The starting design is a 120-residue nanobody directed at a secreted protein from the leotiomyceta fungi, or possibly one domain of that protein.

Target sequence: MKVSISLIVATLATSVFADLHYTGICVDNPAKGVTVYNKQATEKACAAYKNRNRGDAQWDRCPDCTLKSDHDILFYCQTAAQHIGGDELEYYCKQNGASSSIAW

Starting design: QVQLQESGGGLVQPGGSLRLSCAASGFTFSNYIMSWVRQAPGEGREWVSSINPGDNVAYYADSVKGRFTIARDNVKNTLYLLMDSLKSDDTAVYYCARSPSGSPFEFESWGQGTQVTVSS

The predicted pose of the binder on its target:
């Protein structure tokens, strides 16, 4: 006796983790269409995010946030555990004098 | 095999313009962050500009803001650097570089470079 599988309308859940990132920087917009890397703000925002503790969500803490560079060419904030939220990084970038952020 | 080949360098007077090109092959060009990095004689490497895949968001070092424009053509697999208002401090070898996914300022593949000389 075969059991018929009822048709279930499955809603594809949009992943909240699709907005979480491994890396980020702070940037300035000194003119329309011009986006400029801000090193000092990136350093300070990364340190601030590392010290963040706002709750238990992935973006509420970043214990493994660290400033990284390849041969000291350019510095960026990295979290191997994917703790960076776009809005949260931008908050720290603005707190440290930048216009906004880019995250990946 | 990843290959990057820069061209378009040369001798130019201060205030002049140049367009650099980087022909890419051996990988899916449109999937990678691409960058220009330069090295002046006797100095370390300096990041100049990068452009994201997909959305083509471009970003620049403070030293070149408003003067340089990075662009990519994913059909031709070519990266460009349009340099305007050139200064003597822009004299360097310019390298095209590919970044690994998720590491926008690490550079895993390089071209051989093209010389830009700005002198009066």
């Amino acid at each position: 006796m075969k059991v018929s599988i009822s048709l279930i309308v499955a809603t594809l859940a949009t992943s909240v983790f699709a907005d979480l990132h491994y890396t980020g920087i702070c940037v300035d917009n000194p003119a329309k269409g011009v986006t400029v890397y801000n090193k000092q703000a990136t350093e300070k925002a990364c340190a601030a995010y590392k010290n963040r503790n706002r709750g238990d969500a992935q973006w509420d803490r970043c214990p493994d946030c660290t400033l990284k560079s390849d041969h000291d060419i350019l510095f960026y904030c990295q979290t191997a555990a994917q703790h960076i939220g776009g809005d949260e990084l931008e908050y720290y970038c603005k707190q440290n004098g930048a216009s906004s952020s880019i995250a990946w | 095999q990843v290959q990057l080949q820069e061209s378009g360098g040369g001798l130019v007077q201060p205030g002049g313009s140049l367009r650099l090109s980087c022909a890419a092959s051996g990988f899916t060009f449109s999937n990678y962050i691409m960058s220009w990095v330069r090295q002046a004689p006797g100095e370390g490497r300096e990041w100049v500009s990068s452009i994201n895949p997909g959305d083509n968001v471009a970003y620049y070092a403070d030293s070149v803001k408003g003067r340089f424009t990075i662009a990519r053509d994913n059909v031709k697999n070519t990266l460009y650097l349009l340099m305007d208002s050139l200064k003597s401090d822009d004299t360097a070898v310019y390298y095209c570089a590919r970044s690994p996914s998720g590491s926008p300022f690490e550079f895993e593949s390089w071209g051989q470079g093209t010389q830009v000389t700005v002198s009066s």

Residues are numbered sequentially along each chain, without an antibody numbering scheme. The nanobody uses both its CDR loops and its framework. I33 in CDR1, N52 and Y59 in CDR2, and P104 in CDR3 gather around the target's W104, while F105, E106 and F107 in CDR3 meet the target's stretch from D70 to Y76. Framework residues R45, W47 and W110 cover target I73, and the backbone of binder Y60 hydrogen-bonds to that of target T35 and Y37.

All structures and effects on binding here are computed, and none has been tested by experiment. Each variant is compared with the baseline, the best design up to that point.

What happens when N52Y in CDR2 is combined with G102L in CDR3?

Result: The variant scores far below the baseline. N52 hydrogen-bonds to target W104 and rests against it, and the backbone of G102 bonds to target T23. Two bulkier residues may crowd this area, but the variant cannot be placed reliably, and neither swap is tested alone.

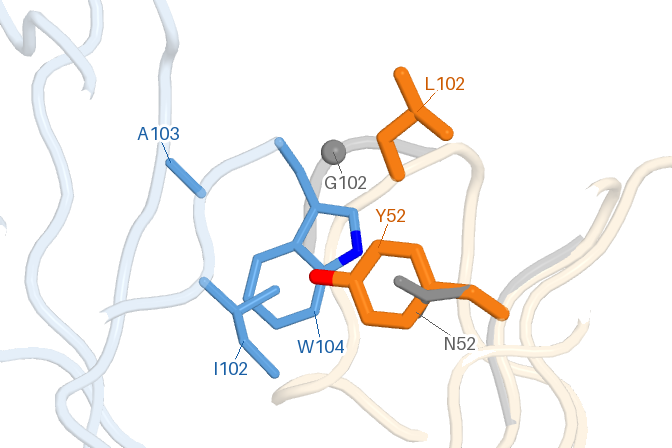
G102L and N52Y laid onto the baseline's pose near target I102, A103 and W104, with old side chains gray, new ones orange and target residues blue. In every panel, a dashed line is a polar contact in that particular model; the text follows the consensus of the predictions, so the two can differ.

How does F105I, in CDR3, compare?

Result: The modelled interaction gets weaker. F105 lies against a hydrophobic patch formed by target I25, L74 and Y76. Isoleucine is also hydrophobic, but its shorter, branched shape probably covers less of the patch than a ring does. Its own contacts are uncertain.

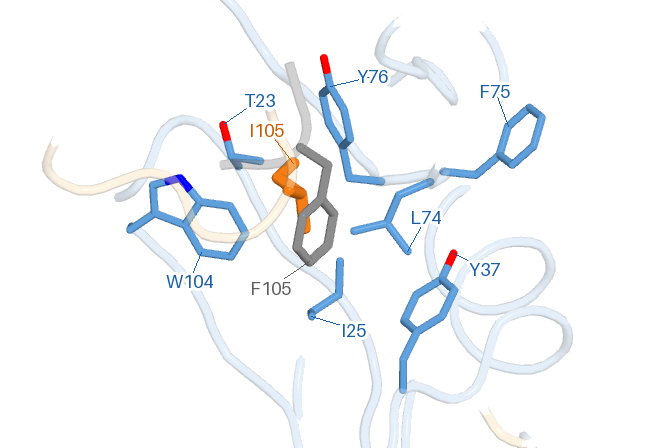
F105I among target residues including I25, L74 and Y76.

What does A58L do in CDR2?

Result: The calculation disfavors it. A58 only grazes target T35, and the larger leucine yields no dependable arrangement of the complex, so the contacts leave this loss unexplained.

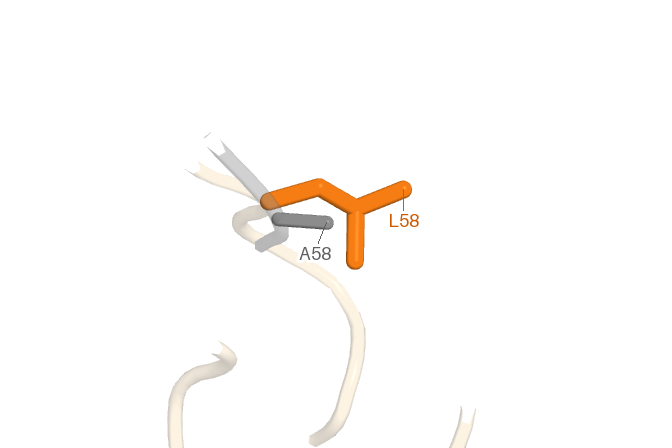
A58L laid onto the baseline's pose, with no target residue near enough to draw.

And if A58T is paired with F105M?

Result: This pair scores below the baseline. Threonine adds a polar branch at the rim of the interface, and methionine puts a flexible chain in place of the ring on target I25, L74 and Y76. Either could be responsible, and the new pose is unresolved.

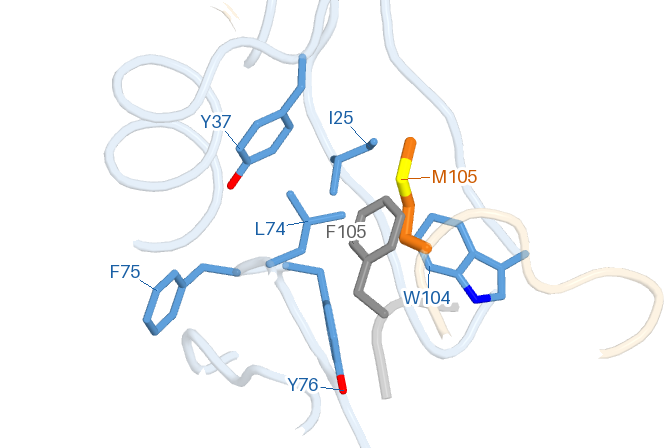
F105M with target I25, L74, Y76 and their neighbors.

What follows from Y59N in CDR2?

Result: Predicted binding weakens. Y59 spans target I25, T35, I102 and W104. A small, polar asparagine is unlikely to bridge that largely nonpolar surface, although the model gives no firm picture of where it sits.

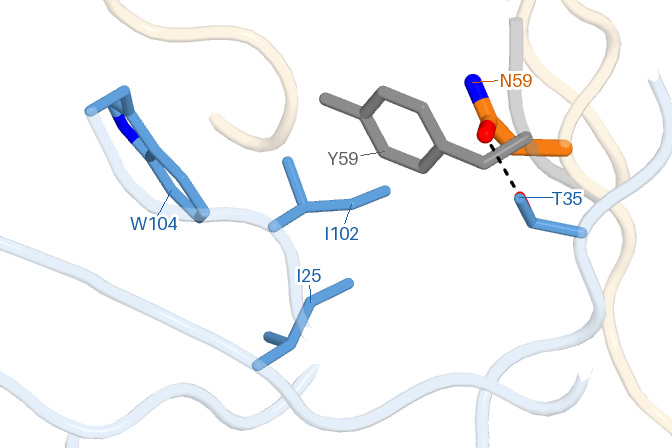
Y59N beside target I25, T35, I102 and W104.

How does the binder respond to P104Y in CDR3?

Result: The swap is disfavored by the calculation. The binder's proline nestles against target T23 and W104, and its ring restricts the backbone. Tyrosine may loosen the loop or prove too large, but without a trustworthy pose both ideas remain inferences.

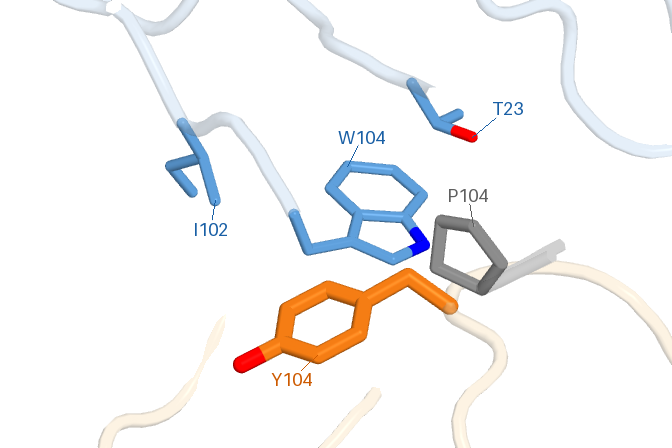
P104Y near target T23, I102 and W104.

What about A58L together with E106D in CDR3?

Result: The variant scores below the baseline. E106 lies against target D70 and Y76 and hydrogen-bonds to Y76. Aspartate keeps the charge with less reach, but its contacts are unclear. Since A58L is disfavored alone, the loss cannot be pinned on E106D.

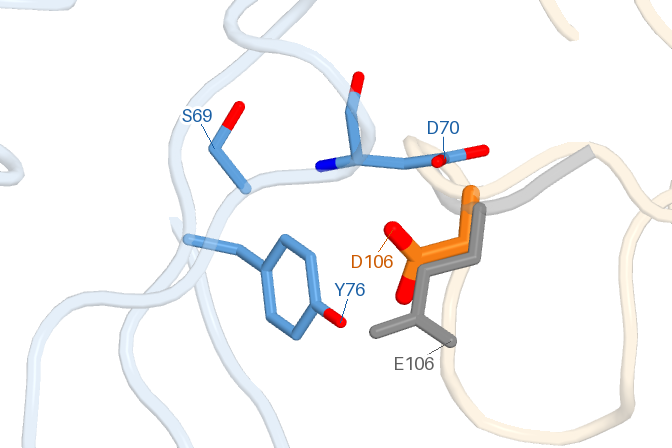
E106D laid onto the baseline's pose by target S69, D70 and Y76.

Where does S103T, in CDR3, leave the design?

Result: It scores above the baseline and is carried forward. Serine and threonine both merely brush target Q78, so the contacts do not account for the gain. Threonine keeps the hydroxyl and adds a methyl branch, which might steady the loop.

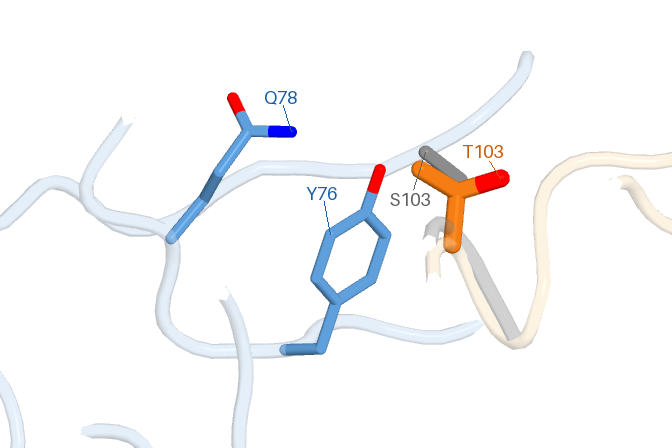
S103T near target Y76 and Q78.

What comes of A58H with G102V?

Result: The modelled interaction gets much weaker. In this baseline, A58 skims target T35, and G102 only lightly meets target T23 and W104. No reliable pose emerges. Histidine may be hard to accommodate, or CDR3 may need a backbone shape that glycine allows and valine resists.

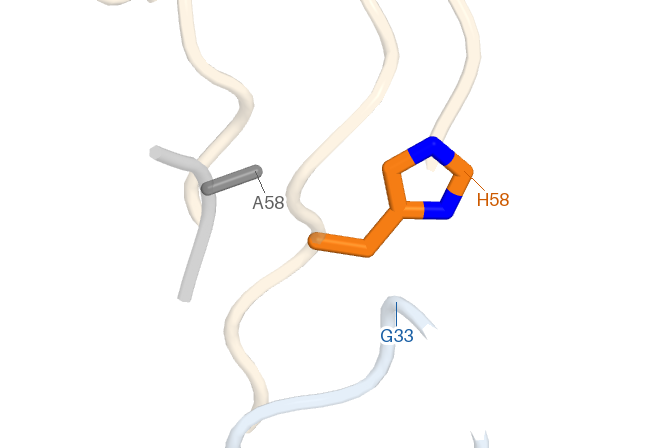
A58H next to target G33.

How do two CDR2 swaps, N52M and V57Y, fare?

Result: The calculation strongly favors them, and both join the baseline. M52 gives up asparagine's hydrogen bond to target W104 but stays against that residue, and methionine generally suits aromatic surfaces. Where V57 hardly reaches target I102, Y57 lies on both I102 and T35.

Elsewhere, binder V37 gains contact with target I73 and binder F105 with target T23 and G24, while binder Y59 leaves target W104. Broader packing is a plausible reason for the pair's gain.

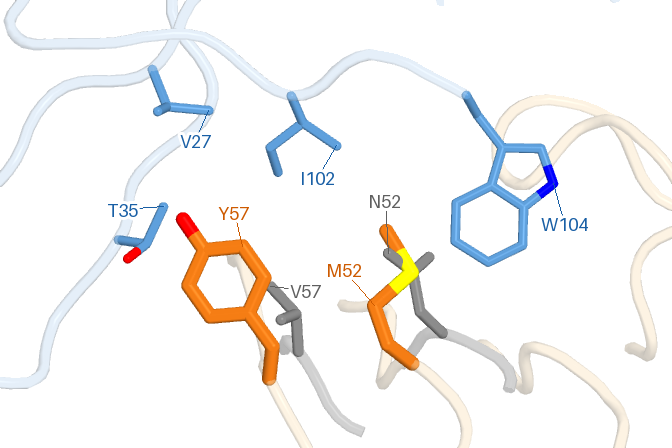
N52M and V57Y with target V27, T35, I102 and W104.

What is the effect of Y59N plus G102N?

Result: The pair scores far below the baseline, with no clear placement on the target. It removes the ring covering target I25, T35 and I102, a change already disfavored alone. Replacing the glycine beside target W104 may add to the cost.

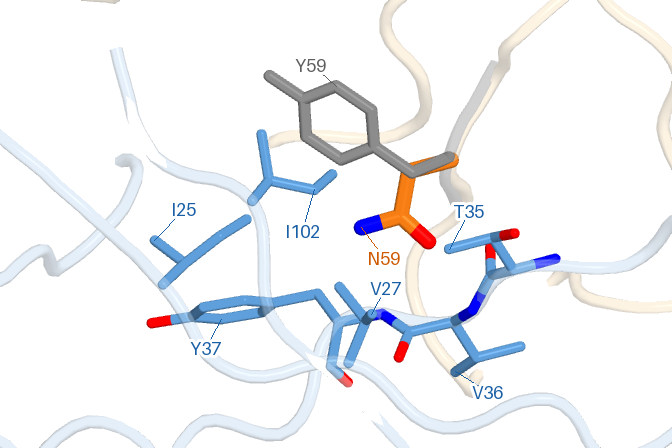
Y59N laid onto the baseline's pose among target residues including I25, T35 and I102.

What if CDR3 takes both F105M and F107M?

Result: Predicted binding falls sharply. M105 keeps target L74 and Y76 and picks up W104, but loses T23, G24 and I25. M107 retains the backbone hydrogen bond to target D70 while losing I73 and L74. Binder E106 also stops lying against target Y76. Flexible chains appear to fill this surface less well than the two rings.

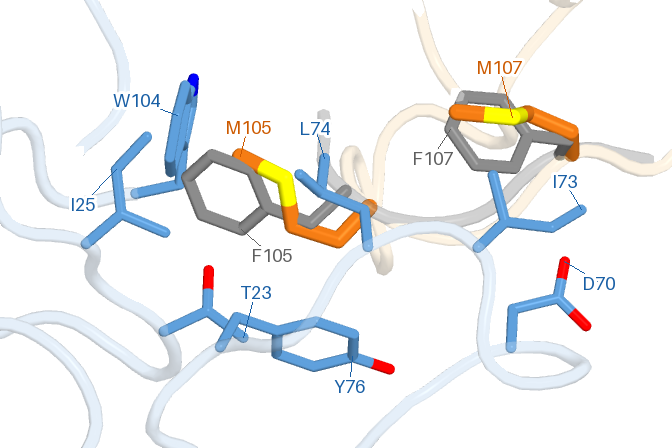
F105M and F107M with target residues including I25, D70, I73, L74 and Y76.

How does CDR2 take P53W along with A58L?

Result: The combination is heavily disfavored by the calculation. P53 rests on target W104, and tryptophan replaces its compact, constraining ring with a much larger side chain. That may disturb the loop, but the pose is uncertain and A58L carries its own penalty.

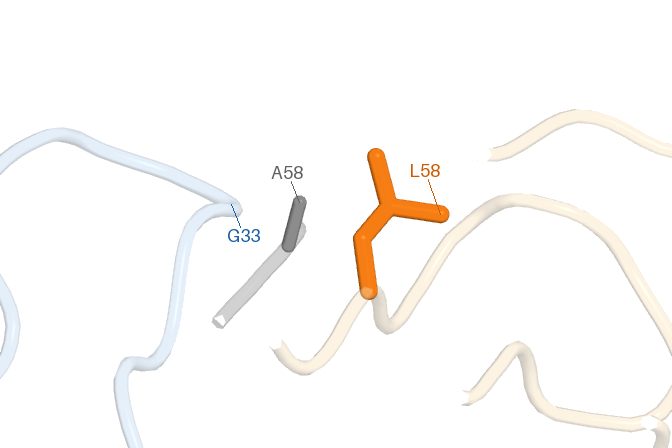
A58L beside target G33.

What do I33V in CDR1 and P100S in CDR3 bring?

Result: The modelled interaction gets stronger, and both swaps enter the baseline. The smaller V33 preserves the contact with target W104, and neither P100 nor S100 touches the target consistently. Binder T103, however, now sits against target T23 and hydrogen-bonds to it. CDR3 may have settled differently, though either swap could be the cause.

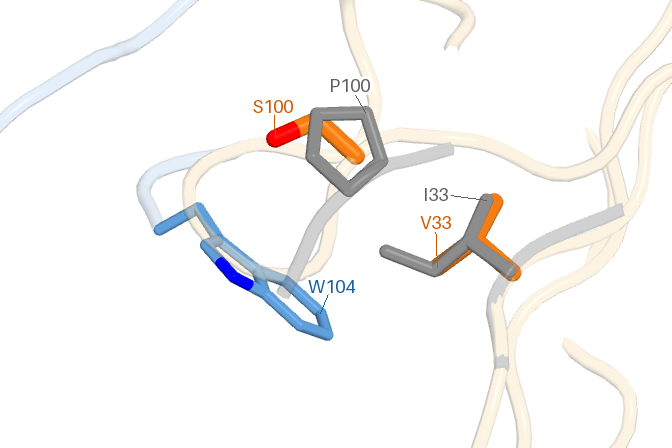
I33V and P100S with target W104.

How does A58L alone behave on this baseline?

Result: It scores far below. Alanine's faint contact with target T35 gives way to backbone hydrogen bonds between L58 and target G33 and T35. These contacts do not explain the loss, and they show that added hydrogen bonds need not improve a prediction.

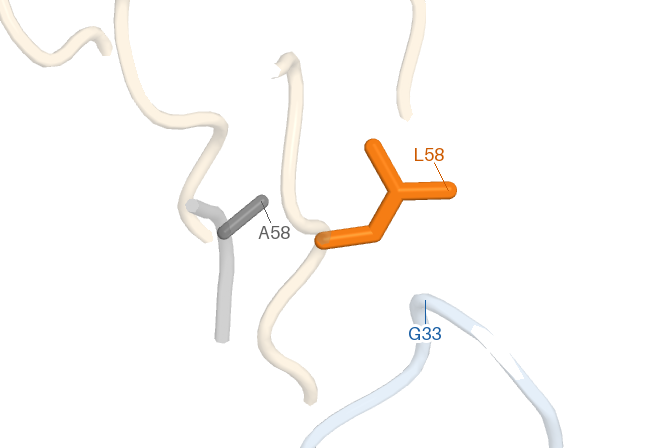
A58L shown with target G33.

What happens with Y57F in CDR2 and F107I in CDR3?

Result: The calculation strongly disfavors the variant. F57 lacks the hydroxyl but still covers target T35 and I102. I107 keeps the backbone bond to target D70 and leans on that residue, giving up I73 and L74. A close approach of like charges, binder E106 and target D70, also disappears. Lost hydrophobic contact at binder position 107 is a likely cost, though the swaps are not separated.

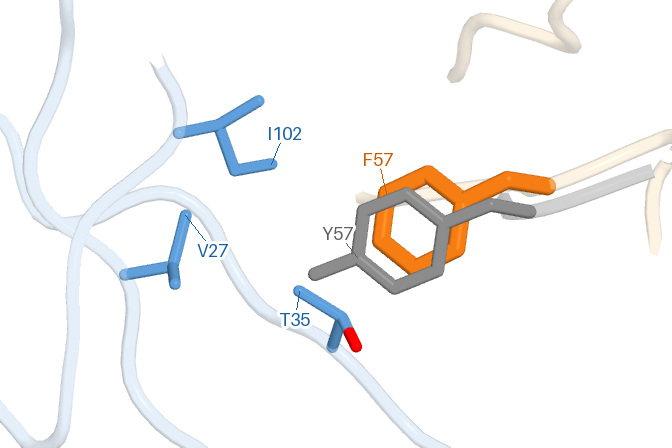
Y57F near target V27, T35 and I102.

And M52N, which returns this CDR2 position to asparagine?

Result: The modelled interaction weakens. N52 regains its hydrogen bond to target W104, and binder Y59 and F105 also gain contact with that tryptophan. But binder V33 loses it, and binder T103 loses both its bond and its packing with target T23. Methionine seems to support the surrounding contacts better.

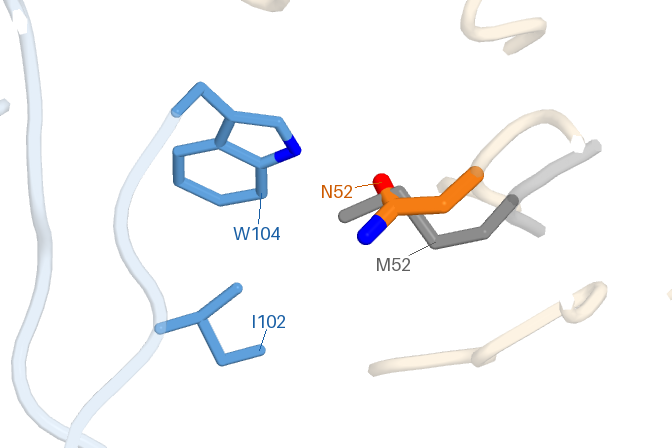
M52N beside target I102 and W104.

The best design of the series carries I33V, N52M, V57Y, P100S and S103T. It scores far above the start, and its interface is predicted with confidence.

Final design: QVQLQESGGGLVQPGGSLRLSCAASGFTFSNYVMSWVRQAPGEGREWVSSIMPGDNYAYYADSVKGRFTIARDNVKNTLYLLMDSLKSDDTAVYYCARSSSGTPFEFESWGQGTQVTVSS

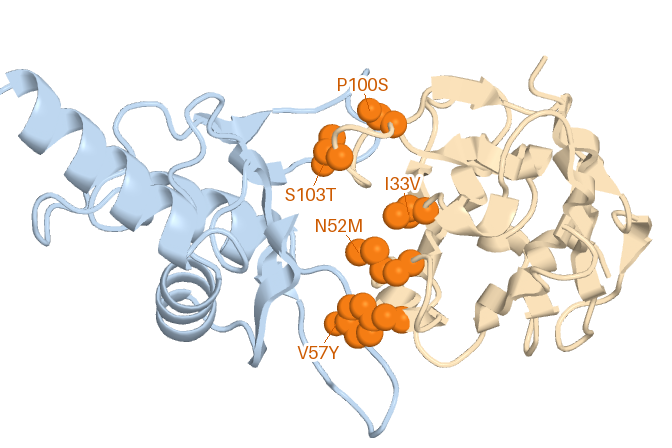
The final complex, with the target pale blue, the binder pale orange and side chains that differ from the start as orange spheres.

What, then, does this target want from a binder? The predictions favor aromatic rings over its hydrophobic patches: F105 on target I25, L74 and Y76, and Y59 on target I25, T35 and I102. Paired swaps also point to F107 on target I73 and L74, and Y57 on target T35 and I102. Around target W104, the favored design places nonpolar V33, M52 and P104.

Polar contacts complete the modelled site. Binder T103 bonds to target T23, and binder E106 bonds to target Y76 and forms a salt bridge with target K68, despite the nearby negative charge of target D70. The framework, never varied here, surrounds target I73 with V37, R45, W47 and W110, and pairs backbones with the target through Y60.

The predictions argue against giving up the rings at binder positions 59 and 105, and against leucine at 58 or tyrosine at 104. On the less direct evidence of paired swaps, they also favor leaving the binder's P53, G102 and F107 in place.